What thymidylate kinase asks of a minibinder

A loop tyrosine stood out at this site on thymidylate kinase from Eubacteriales, because side chains from two separate helices of the starting 69-residue minibinder converged on it. The structures and binding effects described here were all computed, and none was measured.

Target sequence: MALIVIEGLDGSGKGTQAKLLYDYALSRGRARQVTFPDYDSPSSSLVKMYLKGDFGKEAGDVNAYAASAFYAVDRFASYRMKWKDDYASGVPIISDRYVTSNIVYQLSKLPKTEWKAFVSWLEDLEYEKFGLPRPDRVIYLDVPPKISQRLLTERYAGDTTKKDIHESDIHYLLHCRDCALYAAEHLNWTVLNCAEGDTLRSIEDIHHEIKEKLEDLL

Starting binder: MKDLFDQVRDIFKSPPEERGRRLRELARDNPGKYDYRLLRLAFYDLADQAGLAADPDVQAAAARLFSRR

That tyrosine was the target's Y39, touched by binder F5 and R9 from helix 1 and L46 from helix 3. Helix 3 supplied most of the remaining interface. Each step tested one swap on the incumbent, meaning the best design up to that point.

Step 1 scored the D48Q variant, and the predicted verdict was detrimental. Binder D48, in helix 3, had hydrogen bonded to the backbone of target G15 and T16 and to the T16 side chain. Glutamine only rested against G15, and a new contact between binder R40 and target I165 did not compensate. Backbone NH groups in a glycine-rich stretch like this often cradle an anion, so a neutral amide was probably a poor substitute.

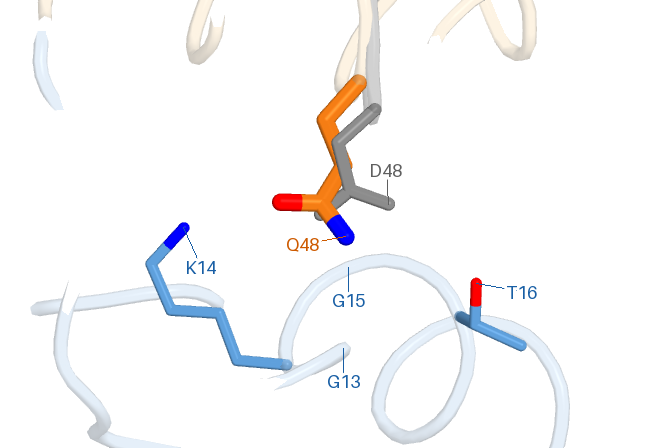
D48Q beside target G13, K14, G15 and T16, with the old side chain in gray, the new one in orange and target residues in blue. Throughout, dashed lines are the polar contacts of just the one model drawn; the text goes by what most predictions agree on, which may be fewer bonds.

Step 2 tried Q7R on the target, a probable wash in the model. Neither glutamine nor arginine made a lasting target contact from this helix 1 position, so the added charge apparently had nothing to pair with. The starting design remained the incumbent.

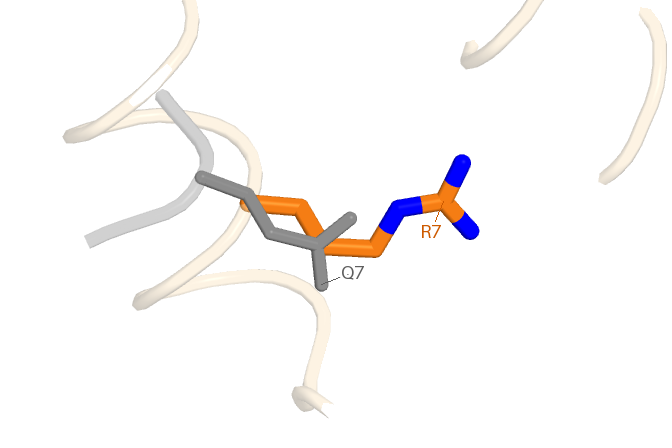
Q7R, with no target residue near enough to be drawn.

In step 3, the binder bearing L41F was predicted to stick better than the incumbent. From helix 3, leucine had lain against target D10, Y172 and L173, and phenylalanine kept those neighbors while also reaching D169. Elsewhere, binder L39 met target K52, binder A42 met target L51, and binder D45 gained a hydrogen bond to target Y39, although binder D6 lost its salt bridge to target K48. The larger ring may have filled the space better and reseated the helix. L41F was carried forward.

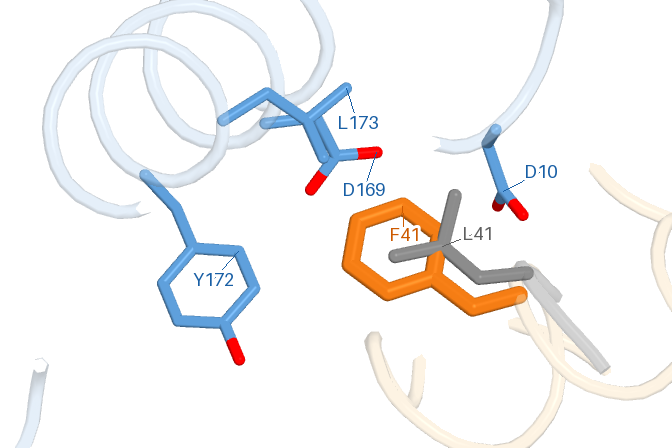
L41F with target D10, D169, Y172 and L173.

Step 4 assessed L39G, and the computed verdict was beneficial. This helix 3 leucine had leaned on target K52, whereas glycine only grazed L51. Around it, binder Y36 gained a hydrogen bond to the backbone of target L51 while losing touch with G53, and binder F41 traded target D169 and Y172 for L51 and Y105. Glycine usually costs a helix some stability, so the likely benefit was room for its neighbors to settle. The incumbent became L41F+L39G.

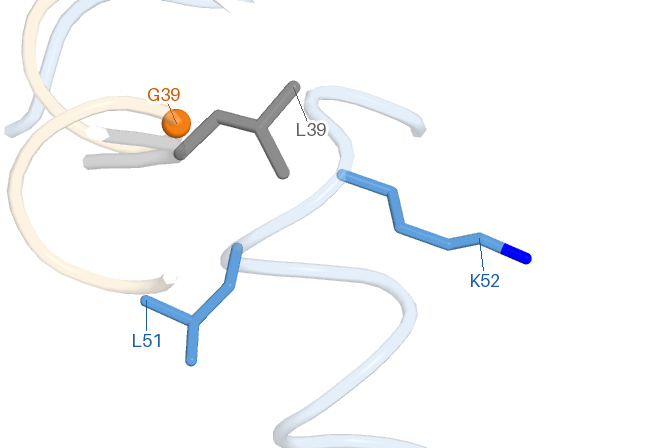
L39G with target L51 and K52.

Step 5 put F5V against the target, and the model indicated a large impairment. In helix 1, phenylalanine had spanned target Y39, K48 and K52, but valine fell short of K52. Among other shifts, binder D45 stopped nestling against target Y39. A broad ring can cover both a tyrosine and the hydrocarbon stems of lysines, and valine, which also sits less comfortably in a helix, was presumably too small for that job. F5 stayed.

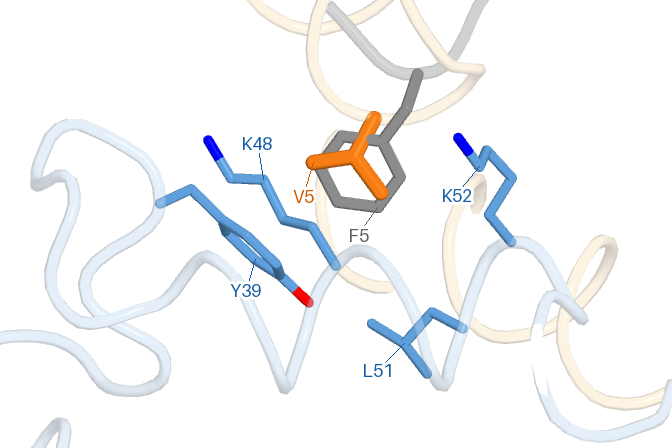
F5V with target Y39, K48, L51 and K52.

In step 6, the binder bearing Y44F was expected to hold on about as well as the incumbent. Either ring at this helix 3 position lay against target L152, which suggested that the hydroxyl contributed little. Binder R40 picked up a contact with target I165 to no clear benefit, and the swap was not kept.

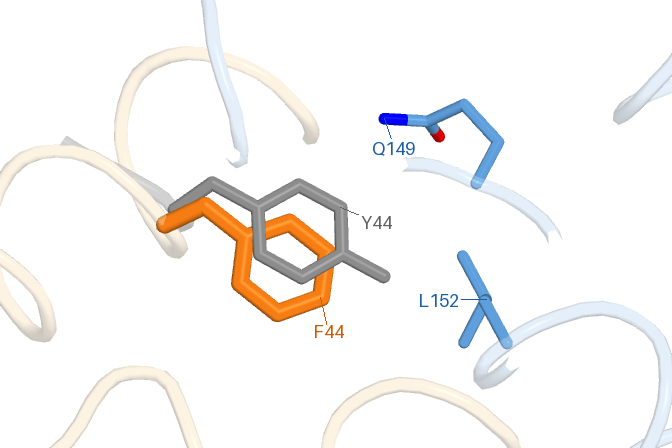
Y44F with target Q149 and L152.

Step 7 scored the R9H variant, with a beneficial prediction. The helix 1 arginine had touched target Y39 and formed a salt bridge with D40, but it had also brought its positive charge close to target K48. Histidine fitted against both Y39 and D40, and binder D3 added close contact with target K52. Relief from repulsion plausibly outweighed the lost salt bridge, since histidine is shorter and mostly neutral. The incumbent became L41F+L39G+R9H.

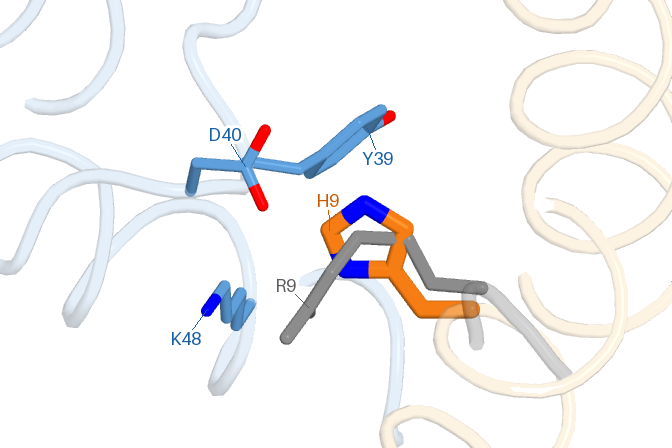
R9H with target Y39, D40 and K48.

Step 8 tried D45L on the target, and the predicted impairment was severe. From helix 3, aspartate had pressed against target Y39, hydrogen bonded to it and formed a salt bridge with target R97. The leucine variant could not be placed reliably on the target, so there were no new contacts to interpret. Leucine can make neither polar interaction, which probably removed a central anchor. D45 stayed.

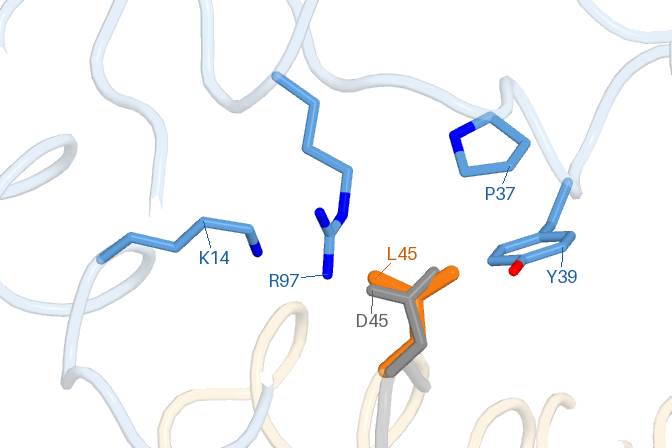
D45L overlaid on the earlier design's pose, with target K14, P37, Y39 and R97.

In step 9, the binder bearing R69D was modelled as sticking about as well as the incumbent. The terminal arginine had only brushed target K162, while aspartate formed a salt bridge with it. An ion pair on a loose tail may barely repay the cost of ordering the chain and displacing water. The incumbent was unchanged.

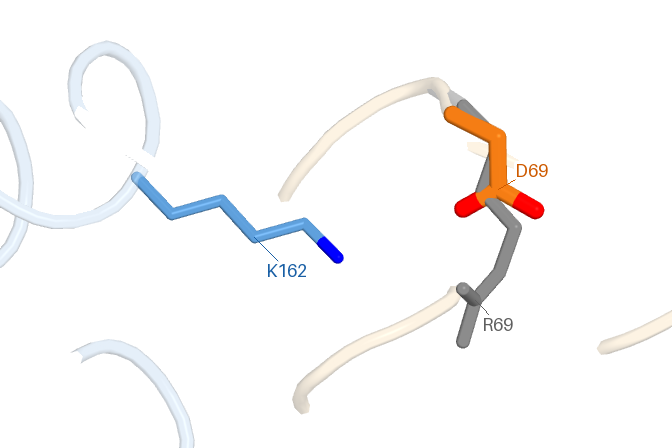
R69D with target K162.

Step 10 assessed R68D, and the computed verdict was inconsequential. This neighboring tail position had no persistent contact with the target under either charge, which probably explained the indifference. R68 was retained.

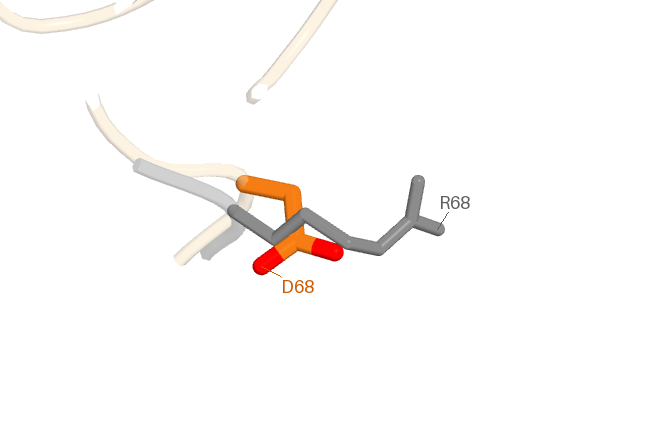
R68D, with no target residue close enough to appear.

Step 11 put D6P against the target, a probable impairment by the calculation. By then binder D6 only skimmed target K48 and K52, and proline made no lasting contact. So small a loss hardly explained the result. More likely, proline disturbed helix 1 right beside binder F5, since it restricts the backbone and lacks an amide hydrogen. The swap was dropped.

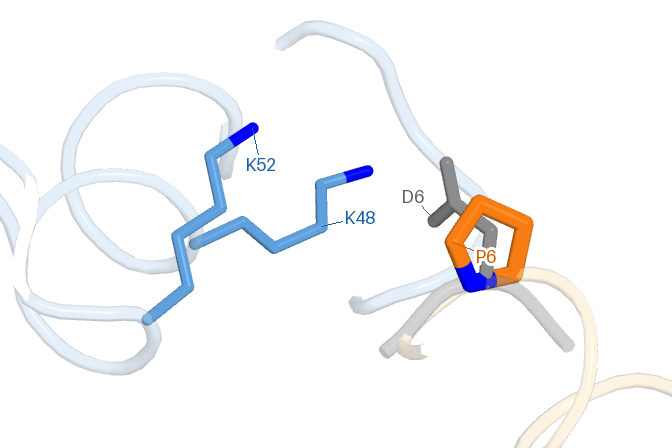
D6P with target K48 and K52.

In step 12, the binder bearing H9F was predicted to stick worse than the incumbent. Both rings sat against target Y39 and D40, so the contacts alone did not separate them. One reading that fitted arginine, histidine and phenylalanine together was that this helix 1 position preferred a polar group beside D40, without a long, positively charged side chain approaching target K48. H9 stayed.

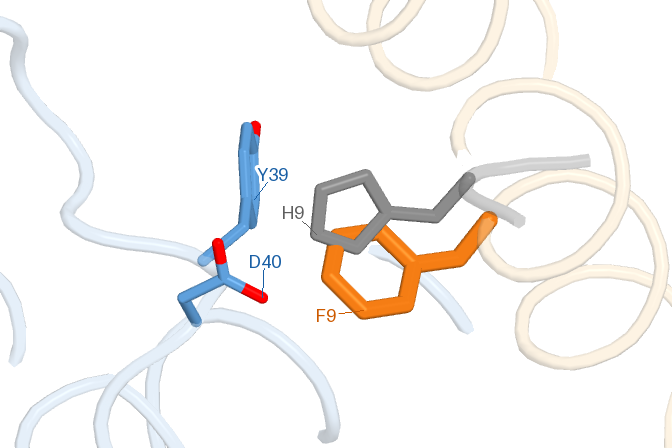
H9F with target Y39 and D40.

Step 13 scored the L38M variant, and the predicted effect was inconsequential. Leucine in helix 3 had tucked against target Y50, L51, K57, E58 and A59, and methionine kept all but E58. The patch seemed to accept either medium-sized hydrophobic side chain, and the incumbent kept its leucine.

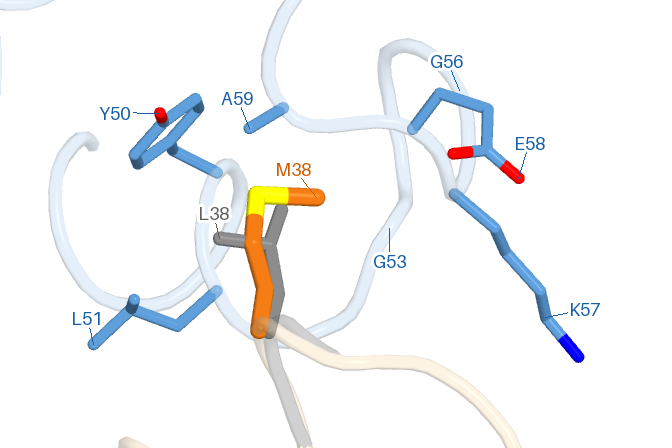
L38M with target Y50, L51, G53, G56, K57, E58 and A59.

Step 14 tried D3H on the target, and it was computed as a probable wash. In the binder's N-terminal loop, histidine stayed against target K52 but gave up aspartate's salt bridge. Binder Y36 also lost its packing and backbone hydrogen bond with K52, and binder L38 lost touch with target L51. The contacts did not reveal why these losses cost so little. The swap was not adopted.

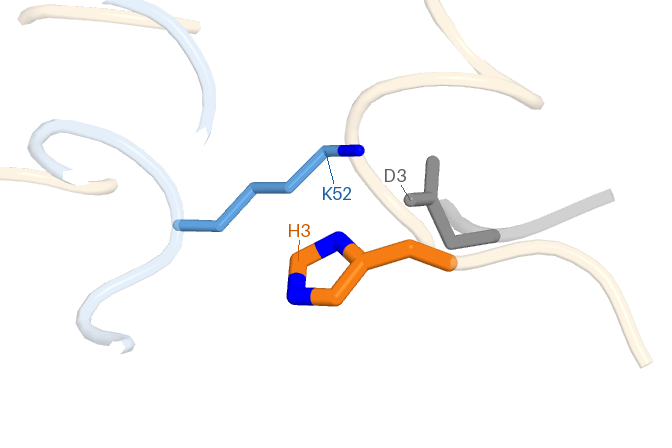
D3H with target K52.

In step 15, the binder bearing Q59A was expected to bind about as well as the incumbent. From helix 4, glutamine had made only glancing contact with target L151, L152 and R155, and alanine still grazed the latter two. There was apparently little to lose, and the incumbent stood.

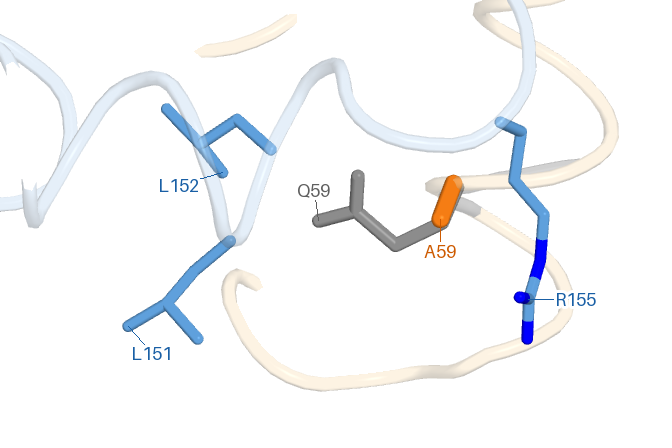
Q59A with target L151, L152 and R155.

The best design overall was L41F+L39G+R9H. It was predicted to bind far better than the start, and its interface was modelled with confidence.

Final binder: MKDLFDQVHDIFKSPPEERGRRLRELARDNPGKYDYRLGRFAFYDLADQAGLAADPDVQAAAARLFSRR

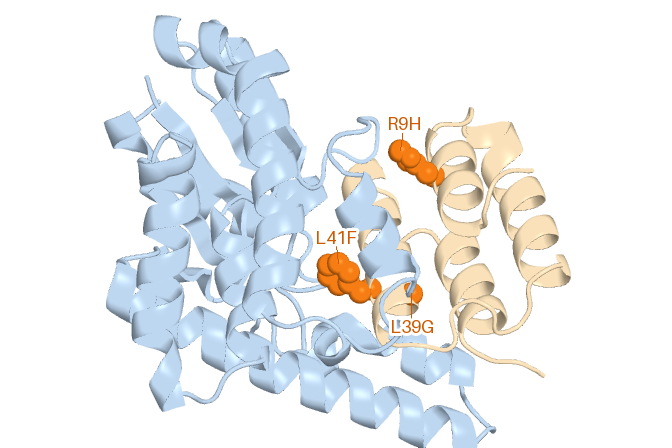
The whole final complex, with the target in pale blue, the binder in pale orange and side chains that differ from the start as orange spheres.

Taken together, the predictions favored two carboxylates on binder helix 3. In the final model, D45 engaged target Y39 and R97, while D48 engaged target K14 and the G15 backbone. They also favored phenylalanine at binder position 5, across target Y39, K48 and K52, and at position 41, against target D10, L51, R97 and Y105. Position 39 did better with no side chain than with leucine, and position 9 did best with a compact polar ring. Position 38 accepted leucine or methionine. Binder R37 and R40 both paired with target D169, though no swap tested their importance.

The predictions argued against replacing either helix 3 aspartate with a neutral residue, shrinking F5, putting proline at position 6, or using arginine or phenylalanine at position 9. Swaps at the fringe of the binder made little difference, even when they added a salt bridge. What the models rewarded was well-placed acids and a close aromatic fit around target Y39, L51 and R97.